# Side-chain swaps in a minibinder against mouse interleukin-15

This site on mouse interleukin-15 mixes hydrophobic and aromatic side chains with negatively charged glutamates. A binder has to cover the nonpolar surface while leaving nearby charges either in water or with a suitable partner. All structures and binding effects described here are predicted by computation, not measured in a laboratory.

Target sequence: NWIDVRYDLEKIESLIQSIHIDTTLYTDSDFHPSCKVTAMNCFLLELQVILHEYSNMTLNETVRNVLYLANSTLSSNKNVAESGCKECEELEEKTFTEFLQSFIRIVQMFINTS

Starting 66-residue minibinder: QKFSEMSLGEKKNFLQALGARFIIQPEKYKAVLKELDEEEVRKILSEVKPNLAEKVLAAIREVKAQ

Predicted structure:
Amino acid sequence: NWIDVRYDLEKIESLIQSIHIDTTLYTDSDFHPSCKVTAMNCFLLELQVILHEYSNMTLNETVRNVLYLANSTLSSNKNVAESGCKECEELEEKTFTEFLQSFIRIVQMFINTS
Amino acid sequence: QKFSEMSLGEKKNFLQALGARFIIQPEKYKAVLKELDEEEVRKILSEVKPNLAEKVLAAIREVKAQ
């Protein structure tokens, strides 16, 4: 569920205090509610970049768990069609810290509206 | 702009920015991947993002085999 996703994202925030991450990621920091599924999918796609660029075992296990939980929870929204939404590559690149903060915000929105 | 027309610096920036995404969504980038030169990609990624090099090459090879 989205509460478990938020917990794991906060764990990642803690882990990166001791791990140097210089990757920037496309980040939707001002998503519209009409594009919330599109925005969430962008966060999930972008988070996968970390799995490929880093080999820290604890970080990668936690990232994989976020991806598993979020995709499983999101699958109940498969039949929602969203139009007029930005492509992930049209979003501004942010630091991984800024990316995580925005990611937590959209997860909180999903929690509040579910 | 085609990859072959980029300067070396532009090629480095391009592969650093998109390399992992080629692995994650190879079908989205199929046209771009078909244009990439494997030896040049290996040389550049081995320098700037070594963890990505063989995975991106595998993605190029898979797309070109289709």

Each variant carries one or two swaps in the binder and is compared with the reference, the best design up to that point.

## Lys55Ser

What happens when a lysine in binder helix 4 shrinks to serine?

Result: Predicted binding is essentially unchanged. Lys55 only grazes target His52, so there seems little to lose. Serine makes no lasting contact, while binder Leu52 picks up packing against target Glu53. The starting design remains the reference.

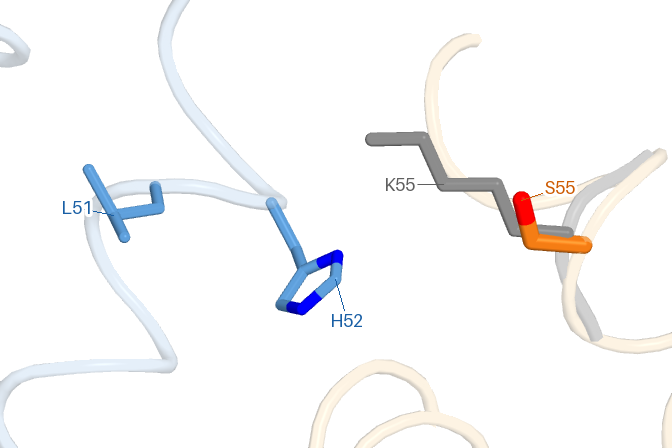
Lys55Ser with target Leu51 and His52, showing the old side chain in gray, the new one in orange and target residues in blue. These views use one predicted model apiece and draw its polar contacts as dashes; only those that persist from model to model count as bonds in the text.

## Lys49Tyr

Can tyrosine stand in for the lysine in the binder loop before helix 4?

Result: The swap is predicted to be highly damaging. Lys49 forms a salt bridge with target Glu53, which a neutral tyrosine cannot reproduce. That loss may be the cause, but the variant cannot be placed reliably on the target, so its contacts are unknown. The swap is dropped.

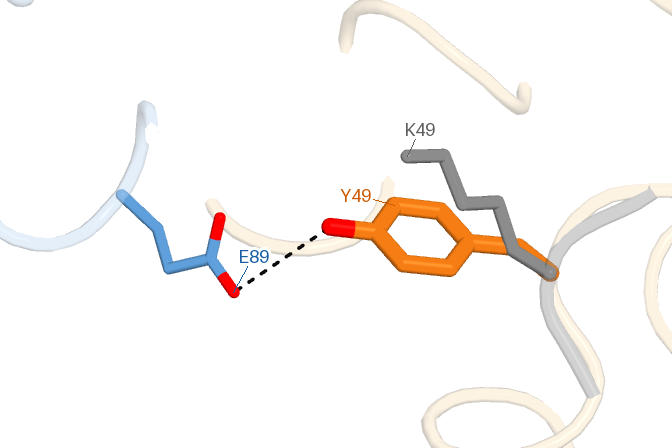
Lys49Tyr with target Glu89, the old binder superimposed on the new pose.

## Gln16Asn + Gln25Phe

What follows from a shorter amide in helix 1 and an aromatic ring in the loop after it?

Result: Predicted binding is weaker. In the reference, binder Gln16 brushes target Glu53 and binder Gln25 rests against target Leu45. The variant's binding position is uncertain, so contacts cannot explain the decline, and neither swap can be singled out. Both are discarded.

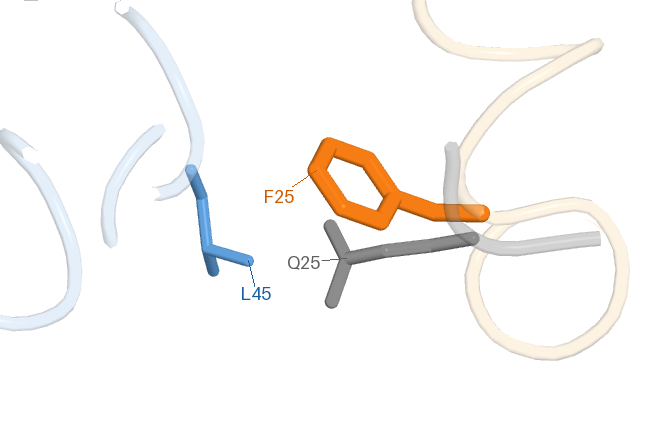
Gln25Phe with target Leu45.

## Ala17Lys

How does the design respond when an alanine in helix 1 becomes lysine?

Result: The swap is predicted to stabilize the complex greatly. Ala17 has no persistent contact with the target, whereas lysine lies against target Tyr26 and Glu93 and forms a salt bridge with the latter. Its hydrocarbon stem probably supplies packing while carrying a positive charge out to the carboxylate. This variant becomes the reference.

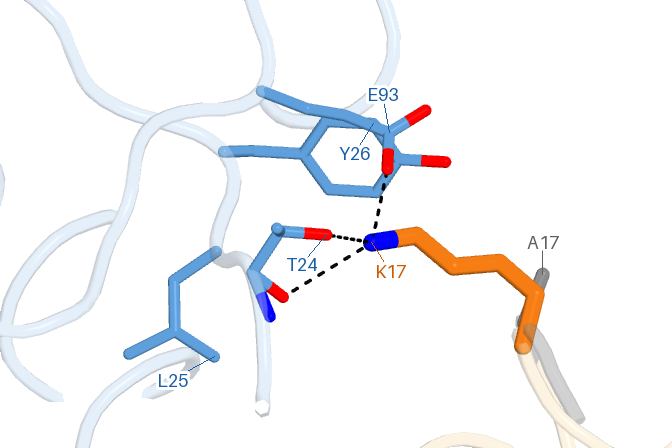
Ala17Lys with target Thr24, Leu25, Tyr26 and Glu93.

## Lys17Asn

How does asparagine compare with lysine at this helix 1 position?

Result: The predicted effect is negative. The packing against target Tyr26 and Glu93 disappears along with the salt bridge, and asparagine finds no regular partner. A short, neutral amide apparently lacks the reach and charge to do the same job. Lys17 stays.

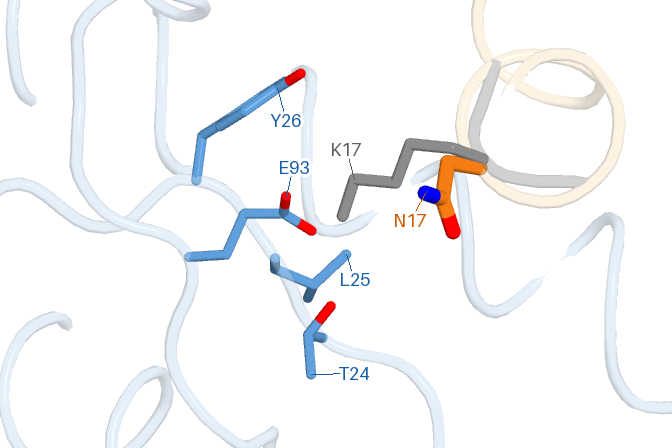
Lys17Asn with target Thr24, Leu25, Tyr26 and Glu93.

## Lys17Tyr

What if binder position 17 holds a large aromatic side chain?

Result: Predicted binding is slightly weaker. Tyrosine gives up the lysine's contacts and settles against target Thr23, Val49 and Glu53 instead.

The surrounding interface shifts too. Binder Gln16 gains a hydrogen bond to target Thr24, binder Lys28 gains a salt bridge to target Glu87, and binder Ala20 trades target Val49 for His52. Binder Arg21 and Ile23 lose their packing against target Val49 and His52, respectively. The new contacts may offset much of what is lost, but the reference keeps lysine.

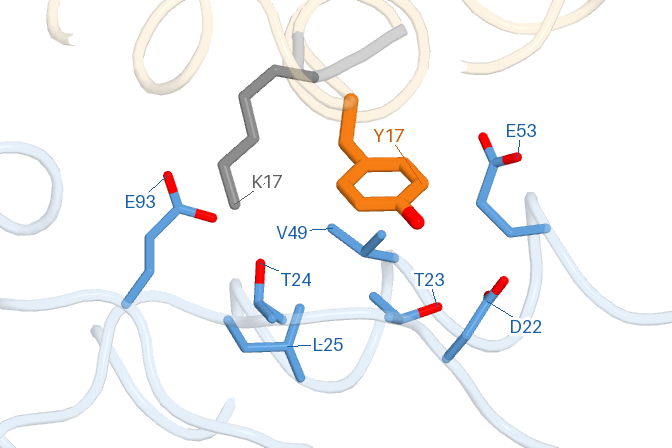
Lys17Tyr with target residues including Thr23, Val49, Glu53 and Glu93.

## Lys17Thr

What does a small, branched threonine do in the same place?

Result: It is predicted to destabilize the complex severely. Thr17 only skims target Tyr26 and Glu93, with no salt bridge, and binder Gln25 loses its packing against target Leu45. Binder Lys49, Asn51 and Leu52 all gain packing against target Glu53, which shows that new contacts need not mean a better design. Threonine's poor fit to helices may add to the cost. The swap is not kept.

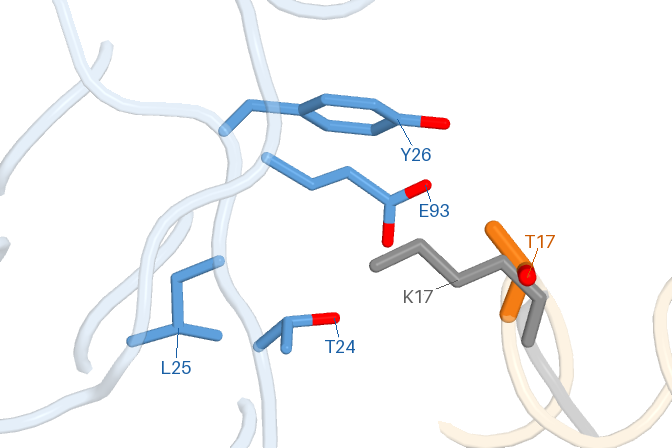
Lys17Thr with target Thr24, Leu25, Tyr26 and Glu93.

## Ile24Gln

What is the effect of a polar glutamine in place of the isoleucine at the end of helix 1?

Result: The predicted effect is strongly negative. Binder Ile24 nestles against target Gln48, Val49 and His52. Glutamine still meets Gln48 and His52 and adds a hydrogen bond to the backbone of target Leu45, but it loses Val49.

Elsewhere, binder Ala20, Lys28 and Tyr29 gain contacts with target His52, Glu87 and Glu89, respectively. A likely reading is that none of this repays the cost of putting an amide where a hydrocarbon fits. Ile24 is retained.

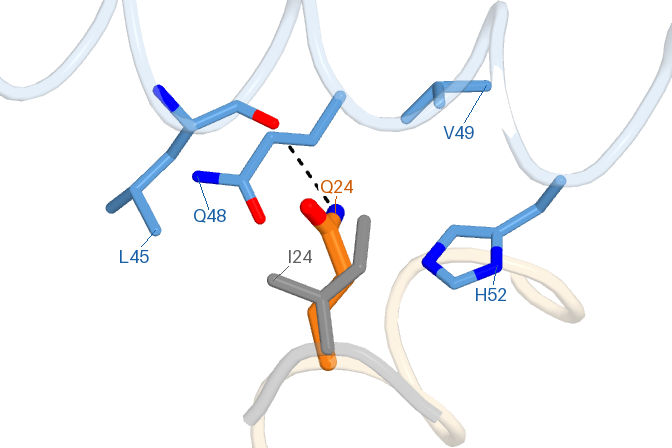
Ile24Gln with target Leu45, Gln48, Val49 and His52.

## Ile24Thr

How does threonine, branched like isoleucine but smaller, fare here?

Result: The swap is predicted to be damaging. Threonine keeps the contact with target Gln48 but loses Val49 and His52, although binder Lys28 and Leu52 gain packing against target Glu89 and Glu53, respectively. Both replacements for Ile24 are more polar and both lose Val49, suggesting that nonpolar cover of this valine matters. The reference stands.

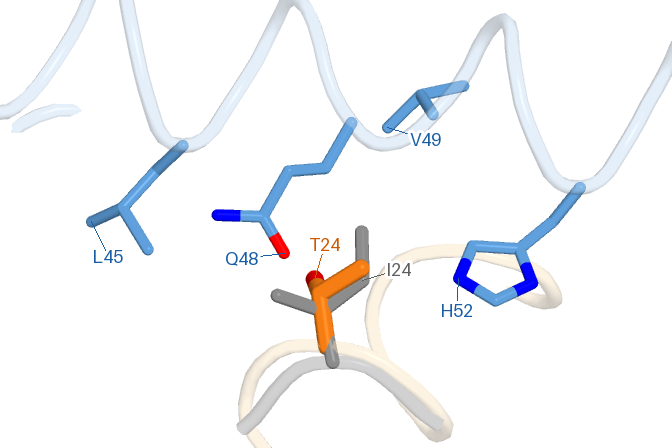
Ile24Thr with target Leu45, Gln48, Val49 and His52.

## Lys49Tyr with Lys17 present

What does the loop tyrosine do now that the binder carries Lys17?

Result: Predicted binding is weaker than for the reference. This time tyrosine has a defined place, lying against target Glu53 and hydrogen bonding to it. Binder Ala20 and Tyr29 also gain packing against target His52 and Glu89, respectively. A neutral hydroxyl seems an incomplete substitute for lysine's salt bridge, in line with the earlier variant. Lys49 stays.

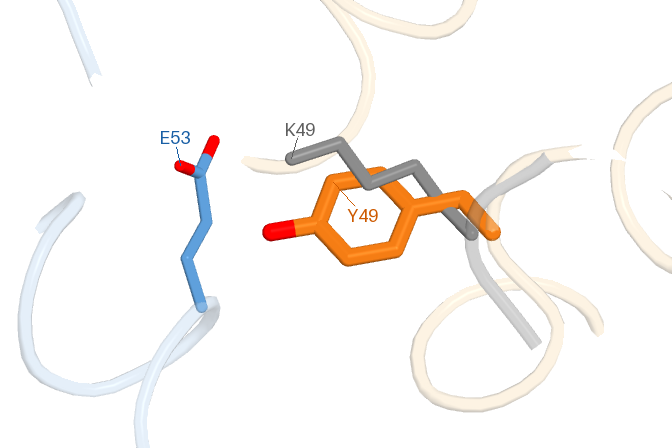
Lys49Tyr with target Glu53.

## Asn51Gln

What comes of lengthening an amide side chain in helix 4 by one carbon?

Result: The swap is predicted to be advantageous. Binder Asn51 makes no sustained contact, while glutamine leans against target Glu53 and hydrogen bonds to its backbone. Since the amide group is the same, added reach is the likely explanation. Gln51 joins Lys17 in the new reference.

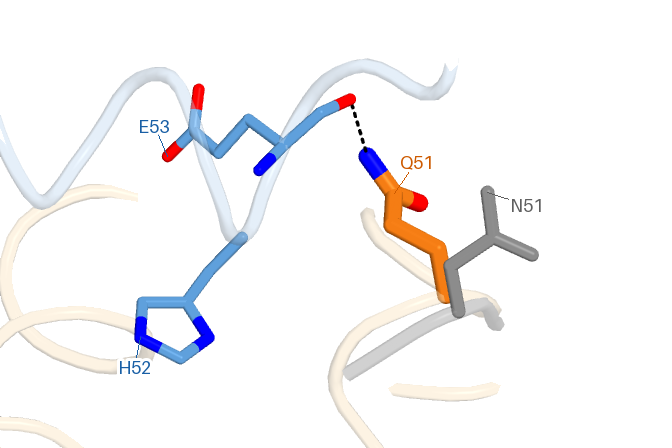
Asn51Gln with target His52 and Glu53.

## Gln16Asp + Leu18Gln

How does helix 1 fare with an added acid and a glutamine in place of leucine?

Result: Predicted binding is stronger. Binder Leu18 hardly meets target Tyr26, whereas Gln18 forms a hydrogen bond with it. Binder Asp16, like the glutamine before it, only brushes target Glu53, and binder Lys49 gains packing against that glutamate. The new hydrogen bond is a plausible contributor, but neither swap is tested alone. Both pass into the reference.

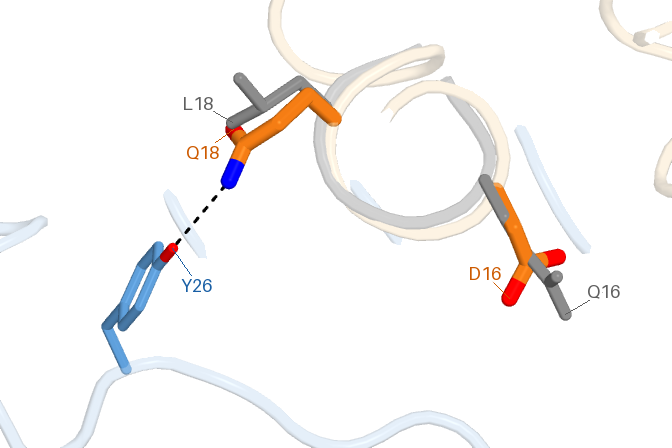
Gln16Asp + Leu18Gln with target Tyr26.

## Tyr29Arg + Gln51Tyr

What happens with arginine in helix 2 and tyrosine in helix 4?

Result: Together they are predicted to destabilize the complex markedly. Binder Arg29 turns a hydrogen bond with target Glu89 into a salt bridge. Binder Tyr51 still lies against target Glu53 but lacks the hydrogen bond to its backbone.

Further away, binder Ala20 shifts from target Val49 to Glu53. Binder Lys17 loses its packing against target Glu93, as well as a hydrogen bond that it makes in the reference to the backbone of target Thr24. These losses may outweigh the new charge pair, though the blame cannot be divided between the swaps. Neither is carried forward.

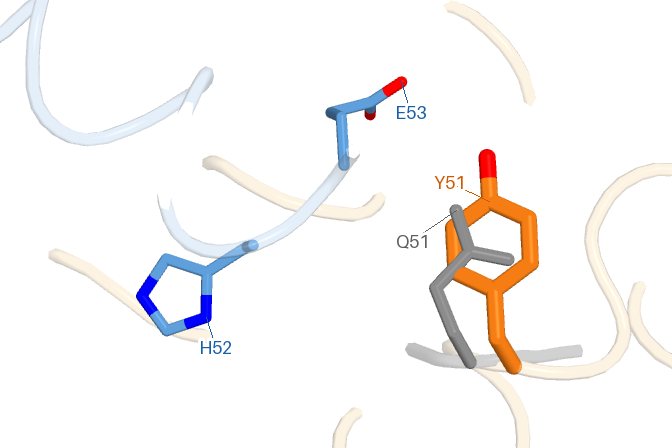
Gln51Tyr with target His52 and Glu53.

## Lys17Ala + Ala59Val

What if binder position 17 returns to alanine while an alanine in helix 4 becomes valine?

Result: The pair is predicted to be tolerated, with little net change. Alanine gives up the lysine's hydrogen bonds to target Thr24 and its packing and salt bridge with target Glu93. Binder position 59 has no lasting target contact before or after.

The contacts do not explain this outcome, given the large earlier gain from Lys17. Val59 or the swaps adopted since may compensate, but no variant separates these possibilities. The reference is unchanged.

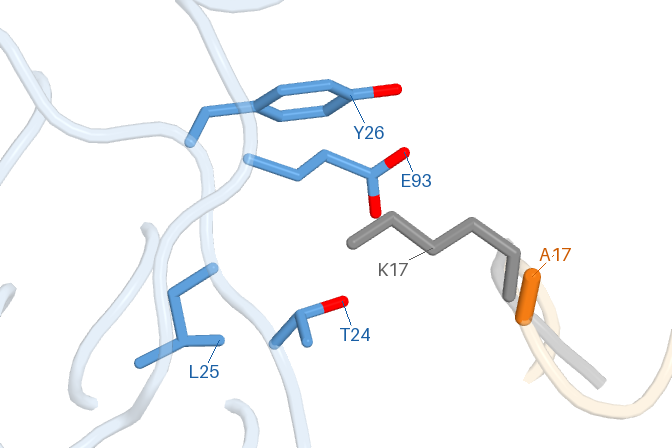
Lys17Ala with target Thr24, Leu25, Tyr26 and Glu93.

## The resulting design

The best design overall carries Gln16Asp + Ala17Lys + Leu18Gln + Asn51Gln. Its predicted binding is much stronger than that of the starting design, and its interface is modelled with confidence.

Final sequence: QKFSEMSLGEKKNFLDKQGARFIIQPEKYKAVLKELDEEEVRKILSEVKPQLAEKVLAAIREVKAQ

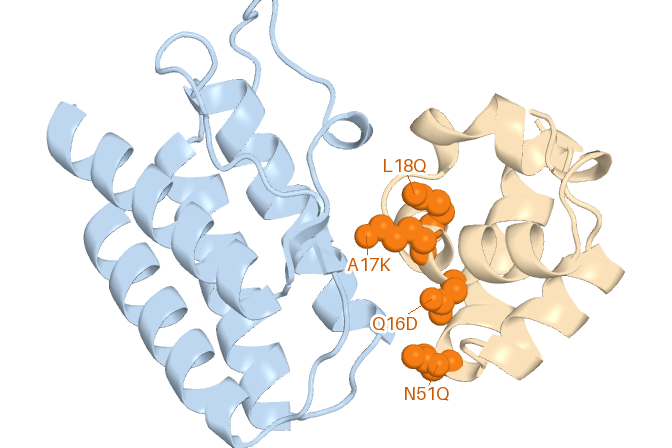
The whole final complex, with the target in pale blue, the binder in pale orange and side chains that differ from the start as orange spheres.

## What this target wants from a binder

The predictions favor a nonpolar center on binder helix 1, where Ala20, Ile23 and Ile24 together cover target Val49 and His52. Of these, only position 24 is varied, and it prefers isoleucine to either polar replacement.

Around that center, the favored design meets glutamates with positive charges: binder Lys17, Arg21, Lys28 and Lys49 pair with target Glu93, Glu46, Glu89 and Glu53, in that order. Lysine outperforms tyrosine at position 49 in two backgrounds. It also leads every single-swap comparison at position 17, although its removal alongside Ala59Val is tolerated later. The roles of Arg21 and Lys28 rest on modelled contacts alone.

Neutral polar side chains complete the interface. Binder Gln51 hydrogen bonds to the backbone of target Glu53, binder Gln18 to target Tyr26 and binder Tyr29 to target Glu89, while binder Gln25 rests against target Leu45.

The predictions argue against polar residues at binder position 24, asparagine or threonine at 17, tyrosine at 49, and the pair Tyr29Arg + Gln51Tyr. They favor swaps that reach a new partner while preserving the existing packing and charge pairs.